# Substitutions in a nanobody designed against an SseB domain protein

The target was an SseB protein N-terminal domain-containing protein from Propionibacteriaceae.

Target sequence, possibly a single domain: MPAPLSPIGGDMGDADPRVRAALAACLTNDPDAYRRSYLAAVSTLCAGARLFMPVMTDAEGEIGAVKLTNEQGSTALLAFTGIDSLTAWDSRARPVPGRLPELAATVTEVGADALLLDVAGPAPLVIGSDVLKPIEGGRRLVKLDDGWGWACSRDLA

Starting nanobody (both chains numbered sequentially, not by an antibody scheme): EVQLVESGGGTVQPGGSLRLSCEVSGTGIIVLRMGWDRQAPGKQRELVATITINGRTEYADSVKGRFAISRDKDKNTVYLEMNNLKPEDTAVYYCDVVSVDLRTVRRLRSWGQGTQVTVSS

Here is the predicted structure of the unmutated complex.
Amino acid sequence: MPAPLSPIGGDMGDADPRVRAALAACLTNDPDAYRRSYLAAVSTLCAGARLFMPVMTDAEGEIGAVKLTNEQGSTALLAFTGIDSLTAWDSRARPVPGRLPELAATVTEVGADALLLDVAGPAPLVIGSDVLKPIEGGRRLVKLDDGWGWACSRDLA
Amino acid sequence: EVQLVESGGGTVQPGGSLRLSCEVSGTGIIVLRMGWDRQAPGKQRELVATITINGRTEYADSVKGRFAISRDKDKNTVYLEMNNLKPEDTAVYYCDVVSVDLRTVRRLRSWGQGTQVTVSS
Repeated sequence: MPAPLSPIGGDMGDADPRVRAALAACLTNDPDAYRRSYLAAVSTLCAGARLFMPVMTDAEGEIGAVKLTNEQGSTALLAFTGIDSLTAWDSRARPVPGRLPELAATVTEVGADALLLDVAGPAPLVIGSDVLKPIEGGRRLVKLDDGWGWACSRDLA
Repeated sequence: EVQLVESGGGTVQPGGSLRLSCEVSGTGIIVLRMGWDRQAPGKQRELVATITINGRTEYADSVKGRFAISRDKDKNTVYLEMNNLKPEDTAVYYCDVVSVDLRTVRRLRSWGQGTQVTVSS
């Protein structure tokens, strides 16, 4: 049995409080406030947030990422901001650490339509393909003086 | 859009029981959390009970041990079994649902129209 959550540079699986605050700001029904908070949350995630993808064994013994599907056939890949939110959803899932570009690639690979963070709380957020595609392509969303823009991820190195 | 259909309210004597239900429907949504709020006259709305997509439940302290929340995953229906009802449980009870719409990339919180529960002798 592999060691649970082998640390990456001392990572104990705690959620980044800045990420949690950004997701909490999306708890609004006002469409304009939601859009601003949504873009702010995506930008925060692009700044190197470590997330966890749940991996589970199905009834046939196949190991795979976890998706939810609505009645229209659209799917969301699940991921979590911390071990606490993953465990709140299902303590049997094996957490696999990753950053947003890797999860965006996984959304494409598994044929999902969206990424759904923290499905069992505290502040669930769905992230759509409009931002996931540029991120997969090596861009990050950054805040400008009067709006938002895309920058190349190589500038982060 | 999310639609909520509530039922099961009514008048009962103290010590009685009622069962509330709420059927949740909508095109292209995934329901993440269902539950019940209540609002008594002159009071603020309070959260009574919730159940998440994975079946985890939470209750207000005032109803623990007397109320039980459950769900039917196949129908996106949530139930509140209310036992040993007291006059202070008198309120309008609202179905309270959190969902996501994958097409529009929105998280929504929706409330029903409310159903009256009255506990009186």

All structures and changes in binding reported here were predicted, not measured.

## R106K and R109I

The first candidate changed R to K at position 106 and R to I at position 109, both in CDR3. Binder R106 had rested against target Y34, and the R109 backbone had hydrogen-bonded to target N29. With these substitutions, predicted affinity fell. No reliable pose emerged to show which was responsible.

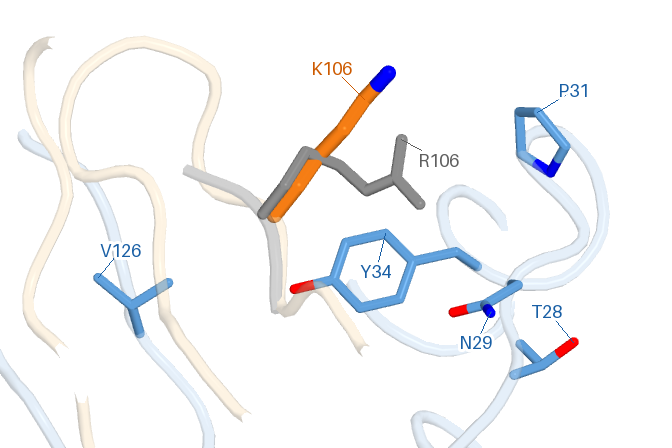
R to K at position 106 near target Y34, with the old side chain gray, the new one orange and target residues blue. Throughout, dashed lines are the polar contacts of just the one model drawn; the text follows the consensus of the predictions, so the two can differ.

## I30T and L108F

I to T at position 30 (CDR1) was paired with L to F at position 108 (CDR3). Binder I30 had packed against target L68 and N70, while L108 had grazed target N29. The modelled complex was much less stable, and its geometry uncertain. The smaller, polar threonine may have suited target L68 poorly, though its effect was not isolated.

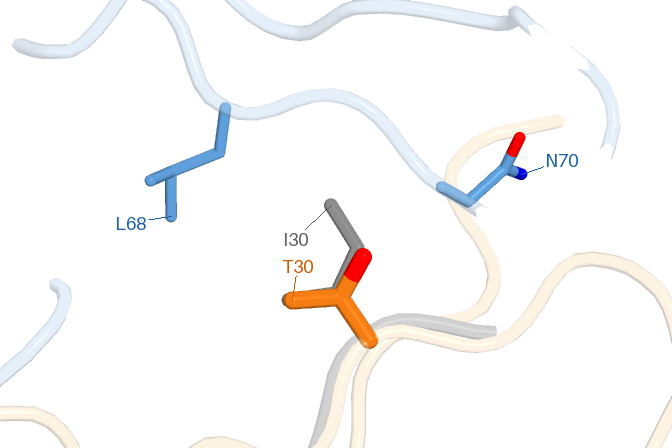
I to T at position 30, overlaid on the earlier pose beside target L68 and N70.

## R103D

R to D at position 103 reversed the charge of a CDR3 residue lacking steady target contacts. The variant lost predicted affinity. It could not be placed reliably, leaving the loss unexplained.

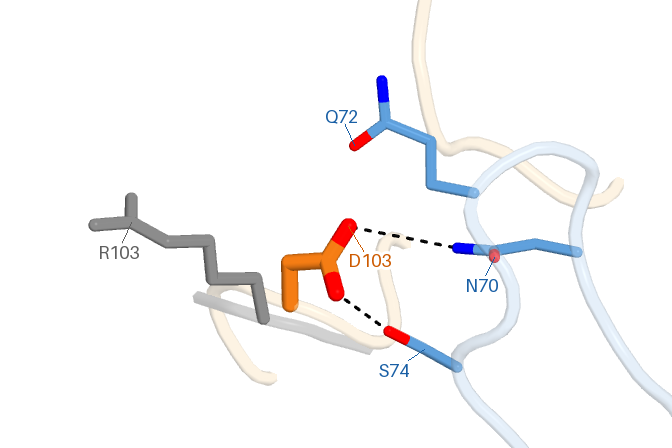
R to D at position 103, near target N70, Q72 and S74.

## R107L

R to L at position 107 replaced a CDR3 arginine that lay against target L27. Predicted affinity rose sharply, and this candidate became the current lead. The leucine packed against target C26, Y34 and P124, and its backbone hydrogen-bonded to that tyrosine. Binder V98 gained contact with target L27, and binder R109 with target L27 and T28, although binder T27, N54 and V100 lost some packing. This largely nonpolar patch probably accommodated a compact hydrophobic side chain better than a long, charged one.

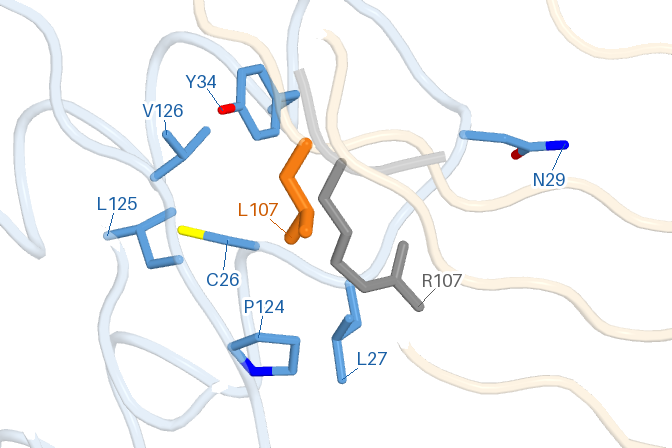
R to L at position 107, near target C26, L27, Y34 and P124.

## L32Y and R109P

L to Y at position 32 (CDR1) accompanied R to P at position 109. The leucine had contacted target L116 and P124, and the arginine target L27 and T28. The complex was predicted to be far less stable than the current lead's, and no dependable pose was found. Tyrosine may have been too bulky, or proline may have distorted CDR3.

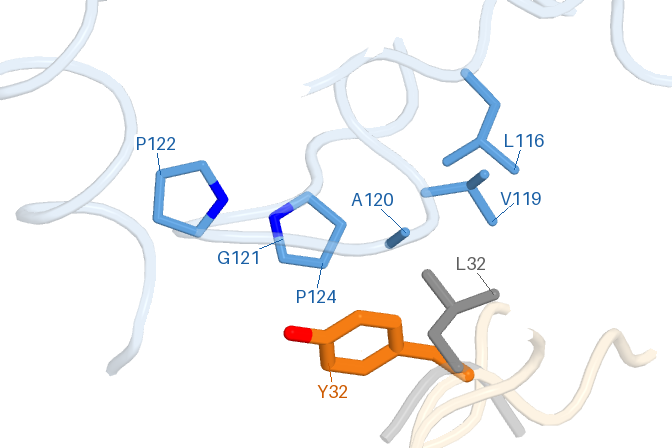
L to Y at position 32, near target L116 and P124.

## G28A

G to A at position 28 added a methyl group where the CDR1 backbone hydrogen-bonded to target N70. The variant lost computed affinity. Alanine only brushed target N70 and Q72, suggesting that the hydrogen bond relied on glycine's conformational freedom.

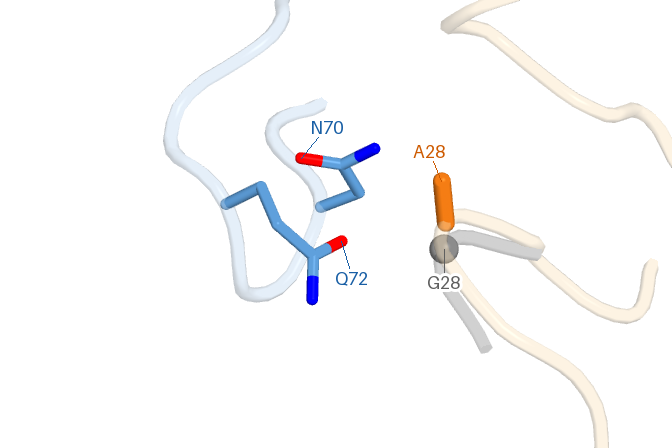
G to A at position 28, beside target N70 and Q72.

## V105E and R109H

This candidate combined V to E at position 105 (CDR3) with R to H at position 109. The valine had lain along target V126, I127 and G128, and the arginine against target L27 and T28. Predicted affinity fell steeply. Glutamate hydrogen-bonded to target S129 but approached target D130, while histidine made only marginal contacts. Repulsion between the acids, lost packing or both could have been responsible.

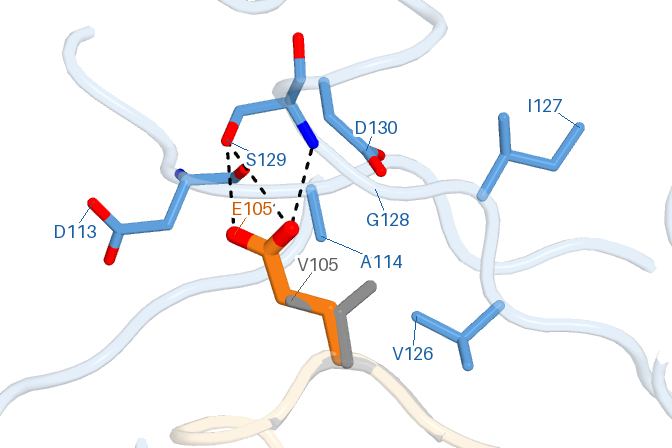
V to E at position 105, near target G128, S129 and D130.

## V100L

V to L at position 100 enlarged a CDR3 side chain touching target V126. The modelled complex became less stable. Leucine kept that contact and binder L107 reached target L125, but binder L102, L107 and R109 lost target A76, C26 and T28, respectively. The extra bulk probably displaced the loop.

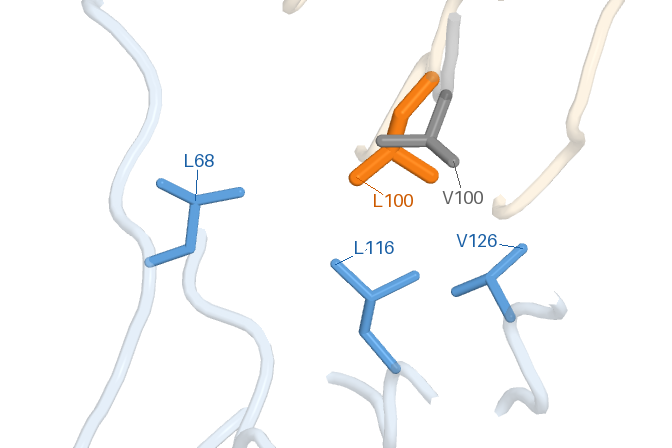
V to L at position 100, near target L68, L116 and V126.

## R106F and L107R

R to F at position 106 came with L to R at position 107. Both old residues had touched target Y34, and the leucine also target C26 and P124. The variant suffered a large predicted loss of affinity. Phenylalanine stayed on target Y34, whereas arginine exchanged target C26 and P124 for L27. Giving up the leucine's nonpolar packing likely contributed.

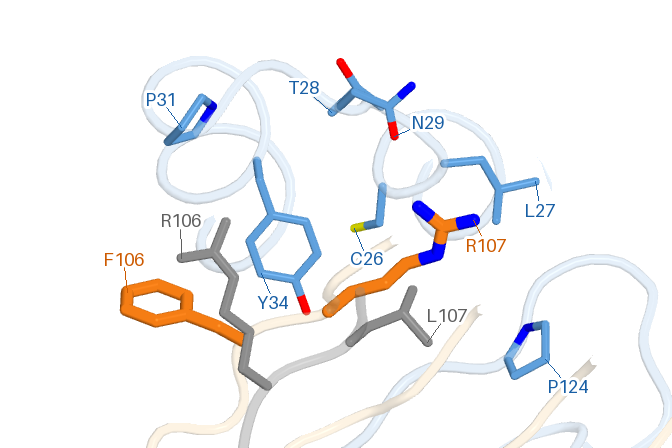
R to F at position 106 and L to R at position 107, near target C26, L27, Y34 and P124.

## I30L

I to L at position 30 moved the branch point of a side chain touching target L68 and N70. With this substitution, computed affinity fell. Leucine retained only target N70, so shape apparently mattered as well as hydrophobicity.

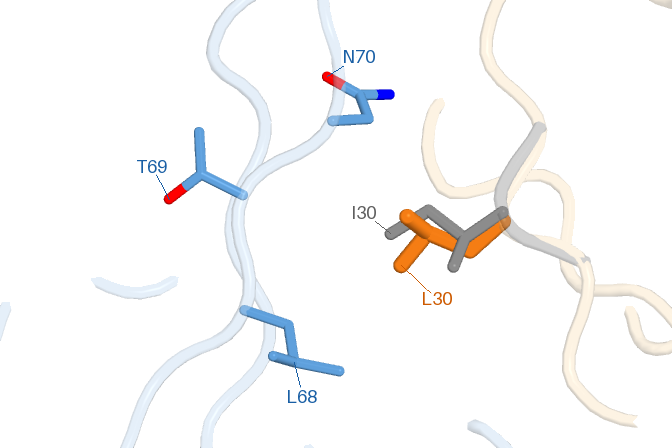
I to L at position 30, beside target L68 and N70.

## I30V and R33V

In CDR1, I to V at position 30 was joined by R to V at position 33. The isoleucine had contacted target L68 and N70, and the arginine had skimmed target P122. The predicted complex was less stable. Binder V30 kept both contacts, and V33 grazed target P124. Lost CDR3 packing on target A76 and T28 may have mattered, but neither substitution could be singled out.

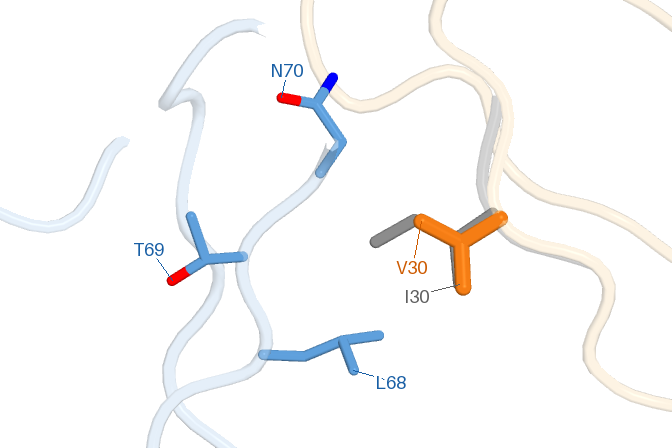
I to V at position 30, beside target L68 and N70.

## T52L and L107R

T to L at position 52 (CDR2) was combined with L to R at position 107. Binder T52 had lightly touched target A120, and binder L107 had sat against target C26, Y34 and P124. The variant lost considerable predicted affinity. The pose shifted, binder L52 added no packing, and binder R107 packed only against target L27, again suggesting the importance of leucine at position 107.

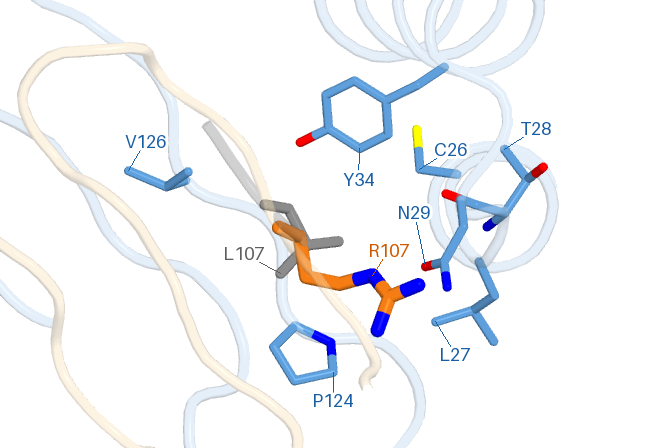
L to R at position 107, near target C26, L27, Y34 and P124.

## G28E and N54D

G to E at position 28 and N to D at position 54 (CDR2) introduced two acids. The glycine backbone had hydrogen-bonded to target N70, and the asparagine to the backbone of target A88 and W89. Predicted affinity dropped sharply, with no trustworthy pose. Losing glycine's flexibility or asparagine's hydrogen-bond donor could have been the cause.

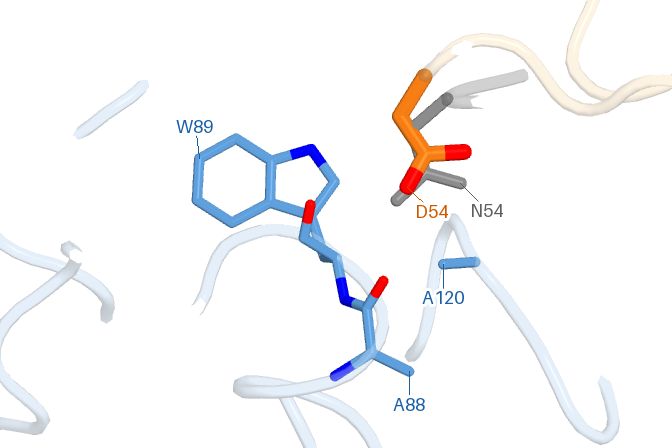
N to D at position 54, near target A88 and W89.

## R103D and V105S

R to D at position 103 was paired with V to S at position 105. The arginine had no steady partner, while the valine had covered target V126, I127 and G128. The modelled complex was more stable, and this candidate became the current lead. Aspartate hydrogen-bonded to target N70 and S74 and packed against target Q72, whereas serine made only glancing contacts. The new polar bonds plausibly helped. However, aspartate alone had been unfavorable in the starting design, so any benefit may have depended on binder S105 or L107.

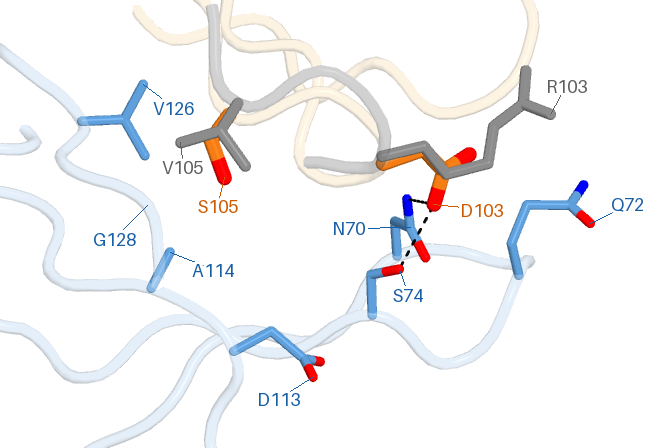
R to D at position 103 and V to S at position 105, near target N70, Q72, S74 and V126.

## T52V and L102M

T to V at position 52 accompanied L to M at position 102 (CDR3). The threonine had grazed target A120, and the leucine had rested on target N70, S74, T75 and A76. The variant lost predicted affinity. Valine packed against target A120, but methionine lost target N70, and the hydrogen bonds of binder D103 disappeared. The branched leucine may have held its neighbor in place.

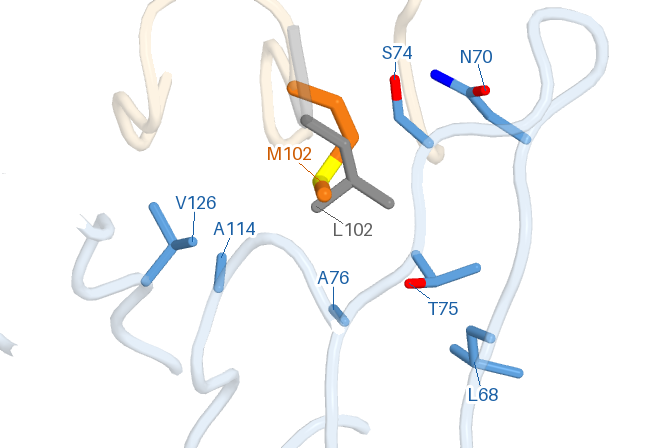
L to M at position 102, near target N70, S74, T75 and A76.

## G26N and I29G

G to N at position 26 and I to G at position 29 altered CDR1 residues without persistent target contacts. Computed affinity fell steeply. Neither new residue engaged the target, but binder G28 lost its hydrogen bond to target N70, and binder L107 left target C26. An indirect effect on loop shape seemed likely.

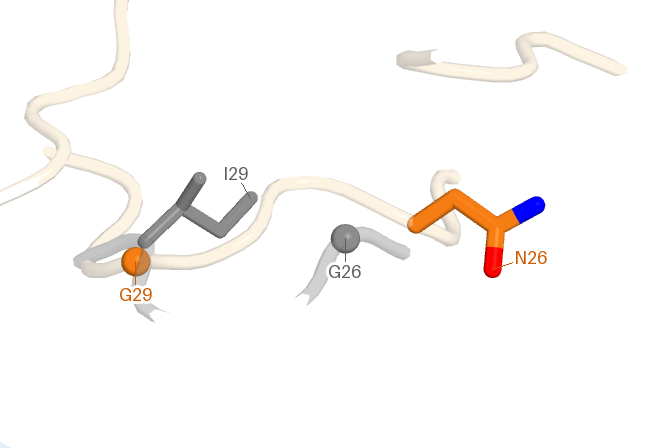
G to N at position 26 and I to G at position 29, with no target residue close enough to draw.

## T52F and D101N

T to F at position 52 came with D to N at position 101 (CDR3). The threonine had scarcely reached target A120, and the aspartate had no steady contact. The predicted complex was more stable, and both substitutions entered the current lead. Phenylalanine packed against target A120 and G121, whose small size probably left room for a flat ring. Binder N101 made no steady contact, though removing the charge may also have contributed.

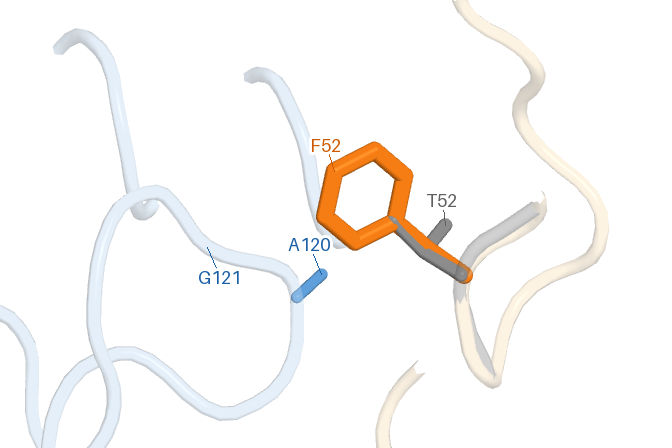
T to F at position 52, beside target A120 and G121.

## F52I and R56F

In CDR2, F to I at position 52 was combined with R to F at position 56. Binder F52 had covered target A120 and G121, while binder R56 had touched target A88 and hydrogen-bonded to the target A120 backbone. The variant lost predicted affinity. Isoleucine reached only target A120, and binder F56 found no steady partner. Reduced packing and the missing hydrogen bond were both plausible causes.

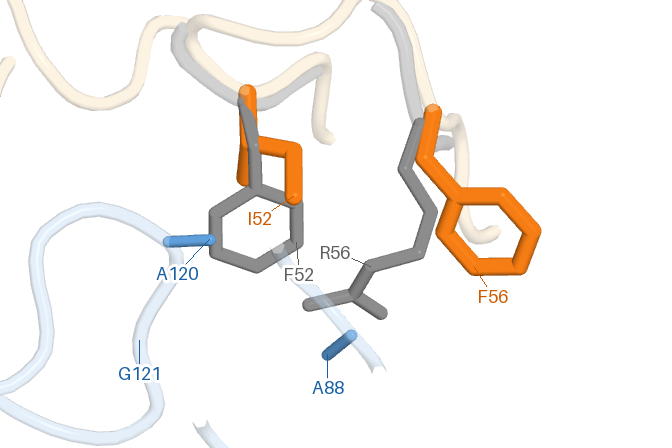
F to I at position 52 and R to F at position 56, near target A88, A120 and G121.

## Final design and target preferences

The best design carried T to F at position 52, D to N at position 101, R to D at position 103, V to S at position 105 and R to L at position 107. It was predicted to bind far better than the starting nanobody, through a confidently modelled interface.

Final sequence: EVQLVESGGGTVQPGGSLRLSCEVSGTGIIVLRMGWDRQAPGKQRELVATIFINGRTEYADSVKGRFAISRDKDKNTVYLEMNNLKPEDTAVYYCDVVSVNLDTSRLLRSWGQGTQVTVSS

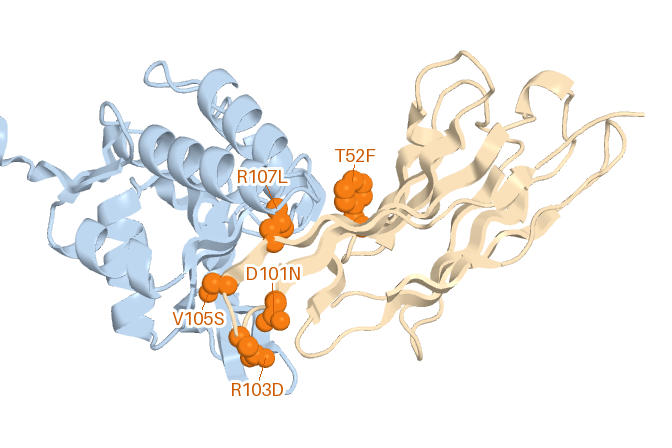
The final complex, with the target pale blue, the binder pale orange and the substituted side chains as orange spheres.

The predictions most clearly favored leucine at binder position 107, against target C26, Y34 and P124. They also favored an aromatic ring at position 52 over target A120 and G121, and aspartate at position 103 beside target N70 and S74, although each gain came with a second substitution. Elsewhere they preferred the existing branched hydrophobic residues, binder I30, L32, V100 and L102, and retained binder N54, R56 and R109, whose polar side chains hydrogen-bonded to the target backbone.

They disfavored replacing binder G28 and placing leucine at position 30 or 100. Paired substitutions also argued against arginine at position 107, an acid at position 105 near target D130, and remodelling CDR1 even where it made no direct contact.